# Side-chain requirements of a minibinder for a Pediococcus transcriptional regulator

A protein surface that mixes aliphatic, aromatic and charged side chains poses a twofold chemical problem. A partner must cover the nonpolar groups without crowding them, and it must compensate any charges that it screens from water. The site considered here, on a helix-turn-helix transcriptional regulator from Pediococcus, is a largely helical surface of this kind. Its partner is a 65-residue minibinder, examined as a ranked series of variants, each made from the best design so far and compared with it. All structures and binding outcomes come from prediction, and none has been measured.

Target sequence: MVISQEQLGQELQNAMARQDITAKELAYRLGLKSVSTISMWTRGERQVTEARLYDLCRVLDDWRFRFKVASYIAGIDLLGDNEYQDNVLAQHNRVLKEESERKQVDPIYYDVISRGATDDEQVIMEHDKESFEEIQAEISEWVTGKEQILCKQTI

Starting binder sequence: MSEAEKKSTRELVKIMQKVVRFYKKKNGKPMSLDRLMRVLHLALGLEGEEGDRVILAPSLEILAQ

In silico complex, binder last:
Amino acid sequence: MVISQEQLGQELQNAMARQDITAKELAYRLGLKSVSTISMWTRGERQVTEARLYDLCRVLDDWRFRFKVASYIAGIDLLGDNEYQDNVLAQHNRVLKEESERKQVDPIYYDVISRGATDDEQVIMEHDKESFEEIQAEISEWVTGKEQILCKQTI
Amino acid sequence: MSEAEKKSTRELVKIMQKVVRFYKKKNGKPMSLDRLMRVLHLALGLEGEEGDRVILAPSLEILAQ
Repeated sequence: MVISQEQLGQELQNAMARQDITAKELAYRLGLKSVSTISMWTRGERQVTEARLYDLCRVLDDWRFRFKVASYIAGIDLLGDNEYQDNVLAQHNRVLKEESERKQVDPIYYDVISRGATDDEQVIMEHDKESFEEIQAEISEWVTGKEQILCKQTI
Repeated sequence: MSEAEKKSTRELVKIMQKVVRFYKKKNGKPMSLDRLMRVLHLALGLEGEEGDRVILAPSLEILAQ
């Protein structure tokens, strides 16, 4: 699954809210002459160049946004629809859940592979789905832990 | 880099190995090194030649497995 220009715009708006930065301040820091550029980006009405995506990551300094930009550039959604949760235990439990779901399909998948039945698209697709959701949950847990560690390092 | 940051980086690189393997399985071709480096730069917040040195060495070591 890939991130659309509209979804990236929503993630930009979410990151601005998390970091408490206005469109006016963001436009100023980026050297933009018009605040309307930010509005077009958040609504997905204008493509954000890769160079500007790097600039936005630096100015916003938001870990979730960094991963969404990385997902957009890579063409693979590394976080999916895993919402931010400030509860590390809940994030870890999600990882365990996704791991369990992948393990449930492992025996069937590896049987198919061992027999060379690689045309069994439904089994392969289900294993891909569960494996990817496990990866997304692990990334979400990493991001949550990183944000919480950084907050606690403030003196 | 602090020890906590080094550990956090190693954990992310292990997760990114899974991403690279999954991407290859799904697309039939590996994620390019250039694309992987850009993803890691963004995710780790390290940029420029200094960031390349810190990111590239661990990433290459793990990808060589």

In the starting model, helix 1 of the binder runs from target W142, past I139 and I135, to F132 and D128. Helix 2 lies against target Y54, C57 and the stretch from F67 to A74.

## Helix 1 and the surface around target W142 and E138

The binder bearing I15F is predicted to engage the target far less tightly than the starting design does. Binder I15, on helix 1, rests against target E138, I139 and W142, whereas the phenylalanine variant cannot be placed reliably on the target. A rigid ring is probably too large for a space that accommodates isoleucine.

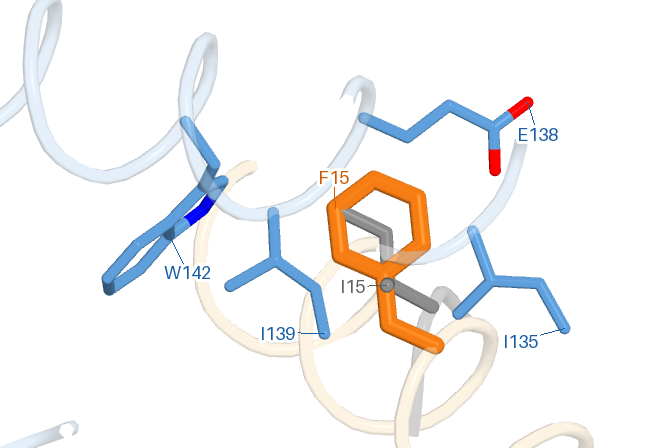
Binder mutation I15F beside target I135, E138, I139 and W142, with the old side chain in gray, the new one in orange and target residues in blue. The close-ups each come from a single predicted structure, whose polar contacts are dashed; the text goes by what most predictions agree on, which may be fewer bonds.

Following S8Q, predicted binding is essentially unaltered. Binder S8 hydrogen-bonds to target W142 through both backbone and side chain. Glutamine keeps the backbone bond and replaces the other with packing against the tryptophan, apparently an even exchange. Serine is retained.

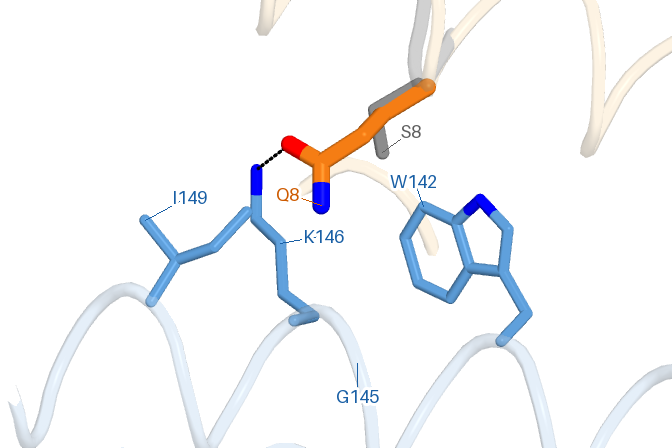
Binder mutation S8Q with target W142, G145, K146 and I149.

The pair K18M and L42M is a probable impairment in the computed ranking. On helix 1, M18 still touches target I135 but cannot form the lysine's salt bridge to target E138. On helix 2, M42 keeps target Y54 and V69, gives up C57 and A70, and reaches I73. Either change could be responsible.

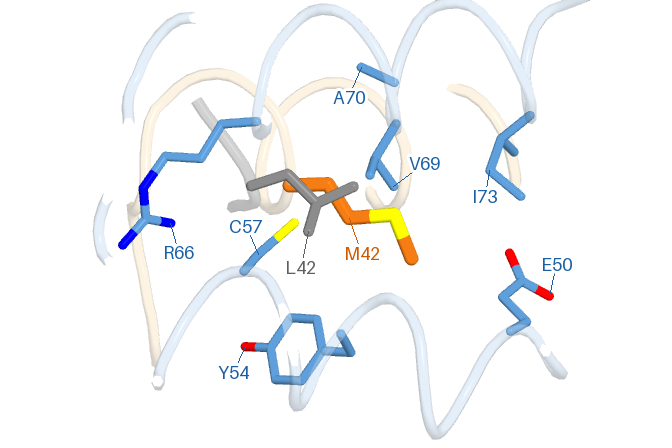
Binder mutation L42M among target E50, Y54, C57, R66, V69, A70 and I73.

Under K18Y, the interface is expected to become far weaker. The lysine offers a hydrocarbon stem to target I135 and a positive tip to target E138. Tyrosine has neither that flexibility nor that charge, and no dependable bound arrangement emerges.

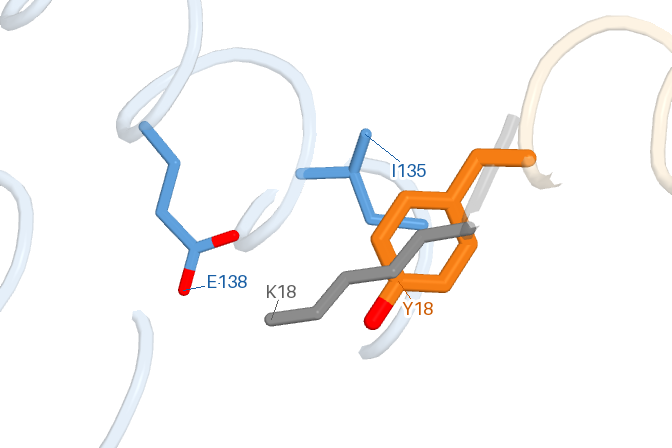
Binder mutation K18Y with target I135 and E138.

With K18F in place, the binder is predicted to underperform the starting design by a wide margin. Its position on the target is again uncertain, so the tyrosine hydroxyl is unlikely to be the difficulty. Both mutations put a bulky neutral ring where a salt bridge stood, which is the more plausible cause.

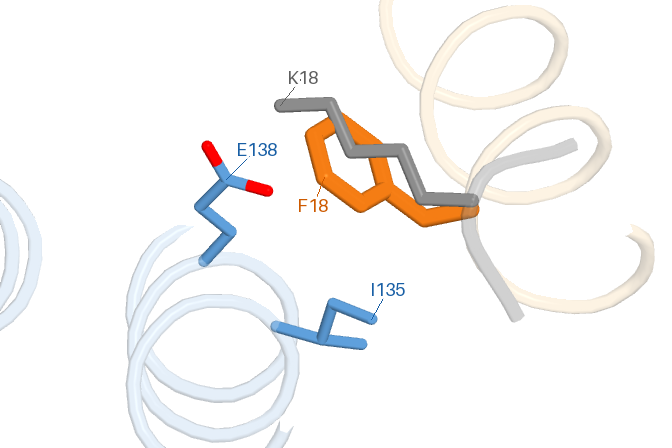
Binder mutation K18F, laid onto the earlier design's pose, with target I135 and E138.

## The edge of helix 1 and the connecting loop

Y23D retains about the predicted affinity of the starting design. Binder Y23 only grazes target A74 and I76, and aspartate makes no lasting contact. Elsewhere, binder R35 gains a hydrogen bond to the backbone of target I73, while binder K25 stops packing against target Y109. These small changes may cancel, and the mutation is not kept.

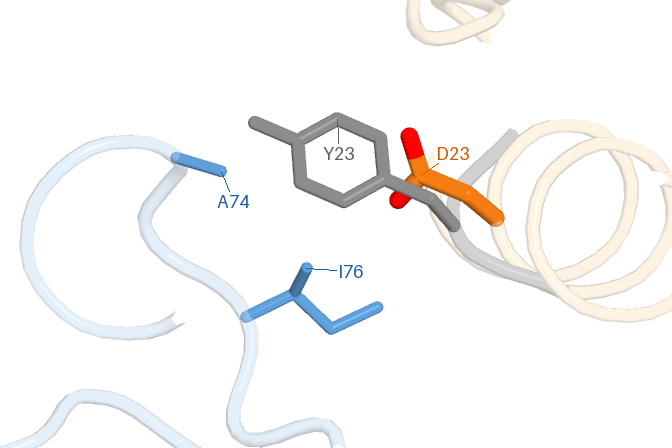
Binder mutation Y23D with target A74 and I76.

The design bearing S32T is modelled to hold the target about as tightly as the starting design does. Neither residue at this loop position makes sustained contact with the target. Binder F22 and K26 now meet target M1, without evident benefit, and the starting design remains the best so far.

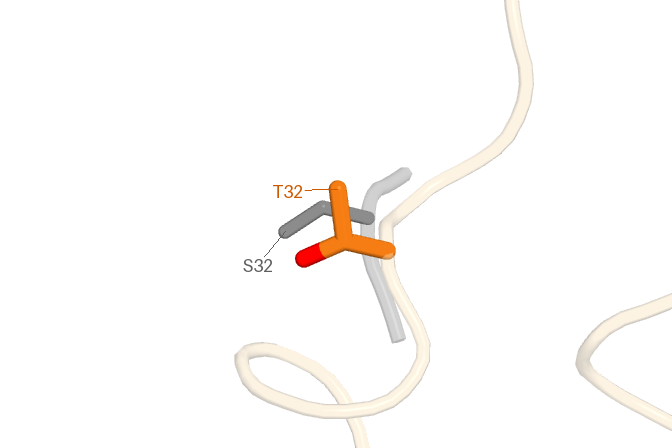
Binder mutation S32T, with no target residue near enough to be drawn.

## Both helices around target F67

Following I15R and A43K together, predicted binding is sharply reduced. Binder I15 ordinarily lies against target E138, I139 and W142, and binder A43 against target F67, but the variant yields no trustworthy complex. Long cationic side chains are probably costly to bury in these largely nonpolar places, although their separate effects are unknown.

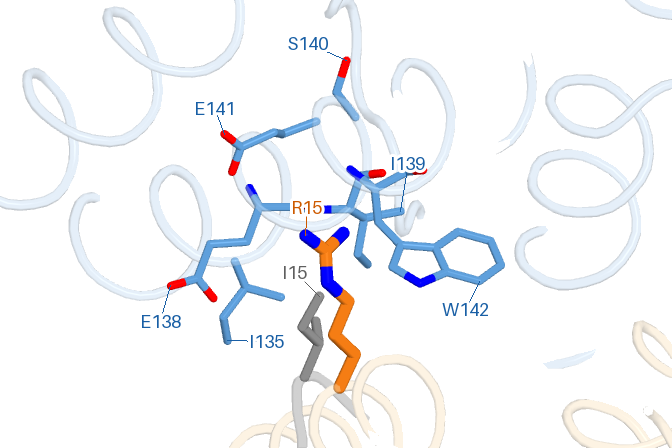
Binder mutation I15R, laid onto the earlier design's pose, with target I135 and E138 through W142.

L12W combined with K18H is computed to be a likely impairment. Binder W12 touches target F67 and W142, just as leucine does, while H18 keeps target I135 but loses the salt bridge to E138. Binder S8 also loses its backbone bond to target W142, and binder K25 lets go of target Y109. The result fits the other replacements of K18, but the larger residue at position 12 may contribute.

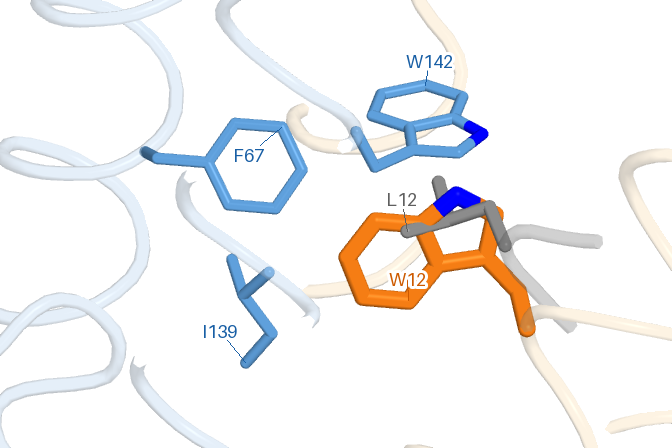
Binder mutation L12W with target F67, I139 and W142.

Under A43T, the interface is predicted to become far stronger. Threonine on helix 2 meets target F67, as alanine does, and binder K25 loses its packing against target Y109 and its hydrogen bond to target H127. These contacts do not explain the gain. One possibility is that a slightly larger side chain fills the space beside the target's ring more completely. The A43T variant becomes the best design so far.

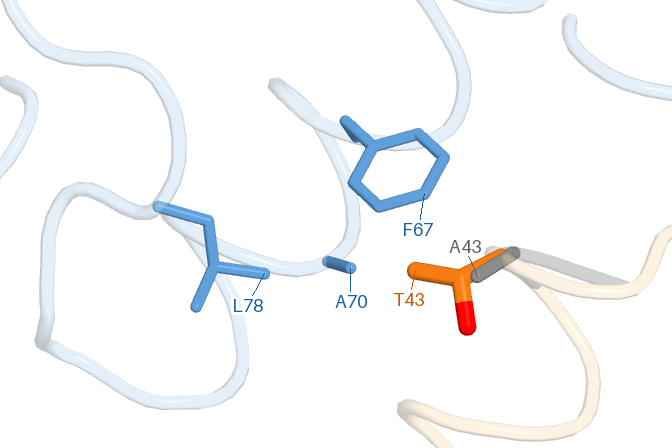
Binder mutation A43T with target F67, A70 and L78.

## Helix 2 and the pocket beside target Y54

With Q17K and L42F added, the binder is predicted to outperform the best design so far. Position 17 of helix 1 has no persistent target contact before or after. Binder F42 keeps the leucine's contacts with target Y54, C57, V69 and A70 and extends to E50, L53 and I73, suggesting that the ring fills the pocket better. Nearby, binder H41 gains a hydrogen bond to target Y54, and binder V39 moves from target A70 to I73 and A74. This comparison alone cannot separate the two mutations, and both are carried forward with T43.

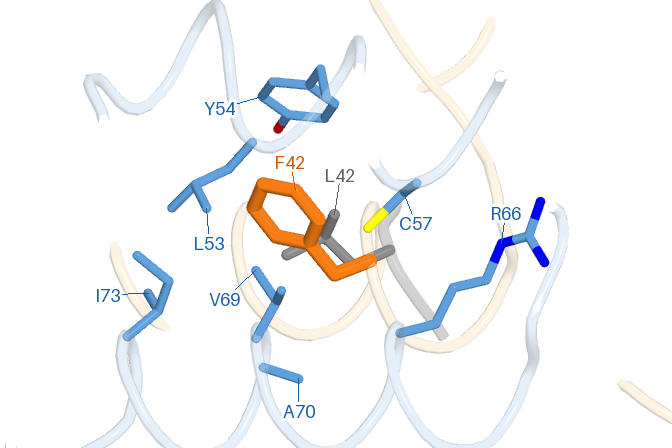
Binder mutation L42F among target L53, Y54, C57, R66, V69, A70 and I73.

F42I diminishes predicted affinity relative to this new best design. Isoleucine reaches only target Y54, R66 and V69, and binder H41 loses both its hydrogen bond and its packing with target Y54. A shorter side chain that branches near the backbone seems unable to span the pocket as the ring does.

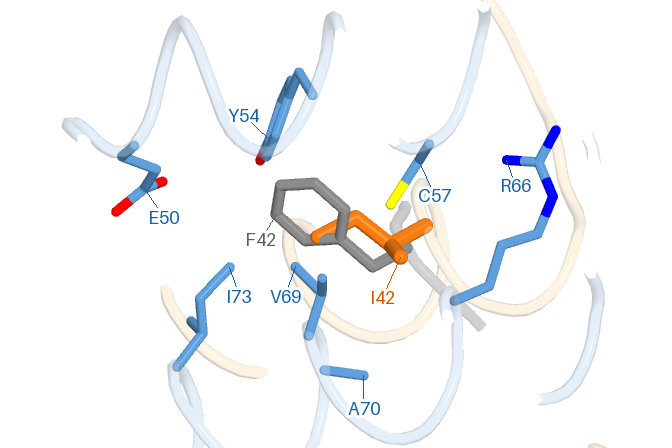
Binder mutation F42I among target E50, Y54, C57, R66, V69, A70 and I73.

## Helix 1 against target I76, L78 and F132

The binder bearing V19N is expected to engage the target far less tightly than the best design so far. Binder V19 makes a hydrophobic contact with L78 in a target loop, and with asparagine no convincing binding mode is found. The amide probably has to shed water without finding a hydrogen-bond partner in return.

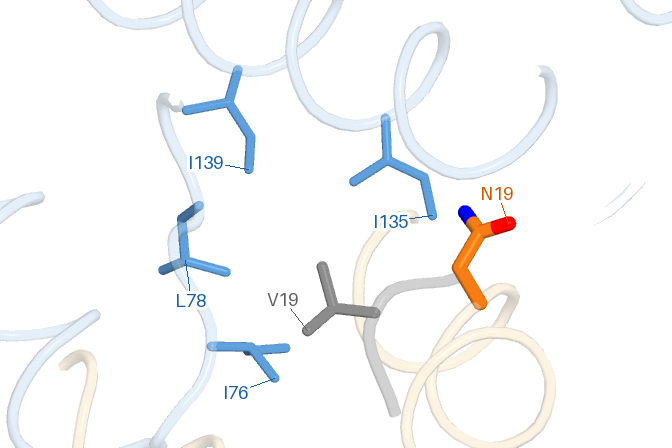
Binder mutation V19N, laid onto the earlier design's pose, with target I76, L78, I135 and I139.

Following Y23L, computed binding is greatly reduced. Leucine keeps a faint contact with target I76 but not A74, and the binder shifts on the site. Binder L12, V19 and R35 part from target F67, L78 and A74, respectively, despite gains that include a salt bridge from binder R35 to target E50. Since aspartate is tolerated here in the starting design, the tyrosine's own slight contacts do not account for so large an effect.

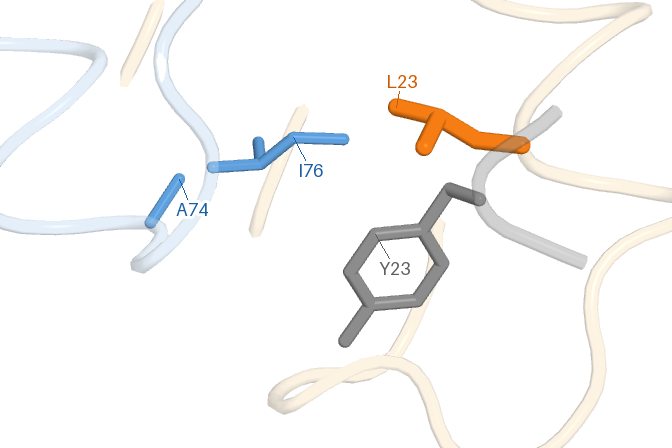
Binder mutation Y23L with target A74 and I76.

F22L together with G45A is predicted to be a severe impairment. In the best design so far, binder F22 lies against target D128 and F132, whereas leucine meets F132 and I135. In the loop after helix 2, alanine loses the glycine's light touch on target W63 and R66. Binder I15 also separates from target W142, and binder V39 from target I73. Reduced aromatic surface and a less flexible loop are both plausible causes, and the design does not distinguish them.

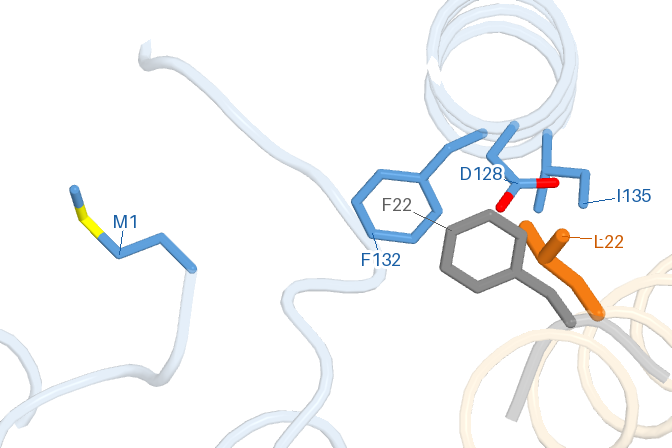
Binder mutation F22L with target M1, D128, F132 and I135.

## Binder positions 41 and 42

Under F42L, the modelled interface becomes weaker. Leucine returns to target Y54, C57, V69 and A70 and gives up E50, L53 and I73, while binder R38 and V39 also lose target I73. Because K17 and T43 remain in the binder, this reversal isolates position 42 and supports crediting phenylalanine for the earlier gain.

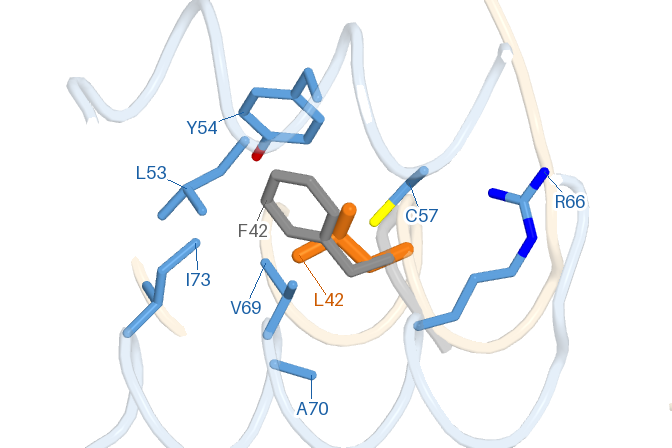
Binder mutation F42L among target L53, Y54, C57, R66, V69, A70 and I73.

With Y23V and H41I in place, the binder is expected to underperform the best design so far. Neither new residue stays in contact with the target, so the hydrogen bond and packing between binder H41 and target Y54 disappear. The binder also repositions, breaking the salt bridge between its R38 and target E50. Loss of the histidine may matter, but a shift also accompanies Y23L, so neither mutation can be singled out.

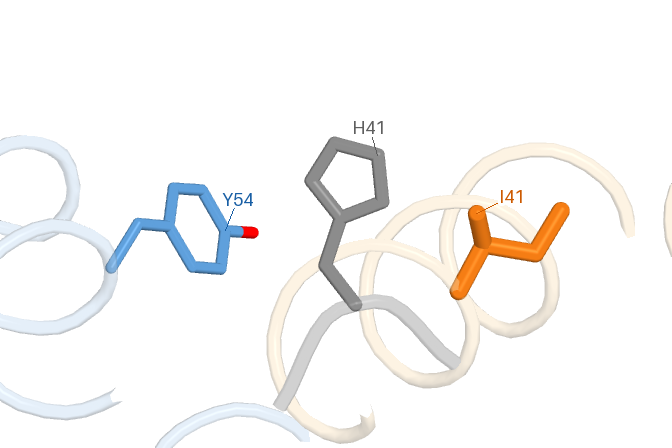
Binder mutation H41I with target Y54.

## The surfaces at target D128 and A74

K25R leaves predicted affinity about level with the best design so far. Binder K25, on helix 1, forms a salt bridge with target D128, while arginine merely brushes target Y109 and S131. That ion pair appears to contribute little, perhaps because water competes for it. Lysine is retained.

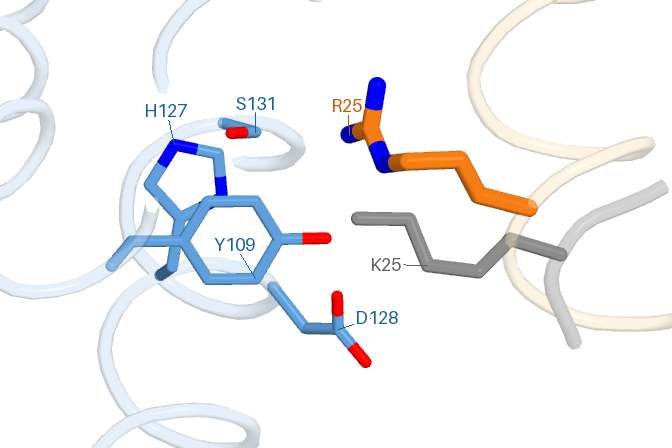
Binder mutation K25R with target Y109, H127, D128 and S131.

The binder bearing V39W is predicted to hold the target much less tightly than the best design so far. Valine on helix 2 sits against target I73 and A74. Tryptophan spreads over target F67, A70, A74 and L78, but binder F42 loses target C57. The indole may wedge the surfaces apart, so that wider contact comes at the expense of fit.

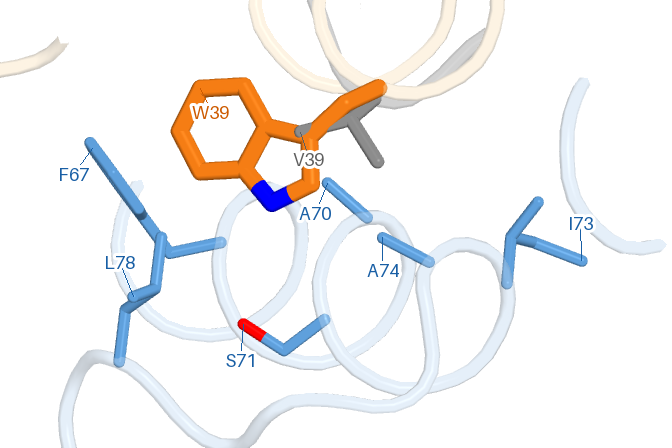
Binder mutation V39W among target F67, A70, S71, I73, A74 and L78.

## The interface as a whole

The best design overall carries Q17K, L42F and A43T. It has a confidently modelled interface and is predicted to bind far better than the starting design.

Final binder sequence: MSEAEKKSTRELVKIMKKVVRFYKKKNGKPMSLDRLMRVLHFTLGLEGEEGDRVILAPSLEILAQ

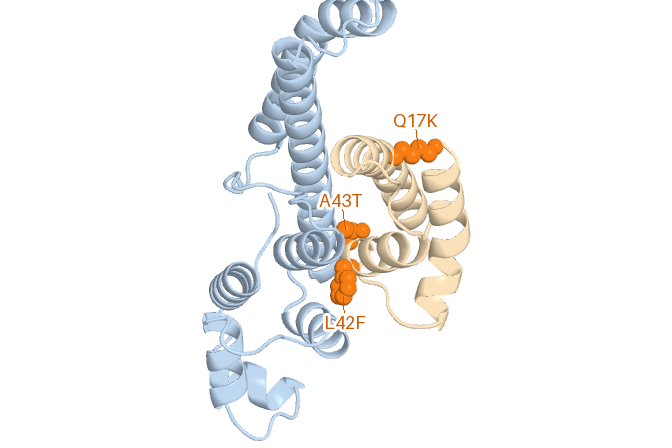
The whole final complex, with the target in pale blue, the binder in pale orange and the side chains that differ from the start as orange spheres.

On binder helix 2, the predictions favor closely matched sizes: phenylalanine at 42 for the pocket lined by target Y54, C57 and V69, threonine at 43 against target F67, and a compact valine at 39. Binder H41, R38 and E47 surround this core with polar links to target Y54, E50 and R58, respectively, although none is tested alone.

On binder helix 1, they favor aliphatic residues at 15 and 19, facing target I139 and L78, and a flexible cation at 18 to pair with target E138. Keeping binder L12, F22 and the loop residue G45 is prudent, on the weaker evidence of paired mutations. Binder positions 8, 25 and 32 tolerate the polar replacements tried, whereas position 23 can unsettle the binding geometry despite its slight contact. The changes to avoid are large rings at binder positions 15, 18 and 39, a polar amide at 19, long cations placed together at 15 and 43, and smaller aliphatic residues in place of the ring at 42.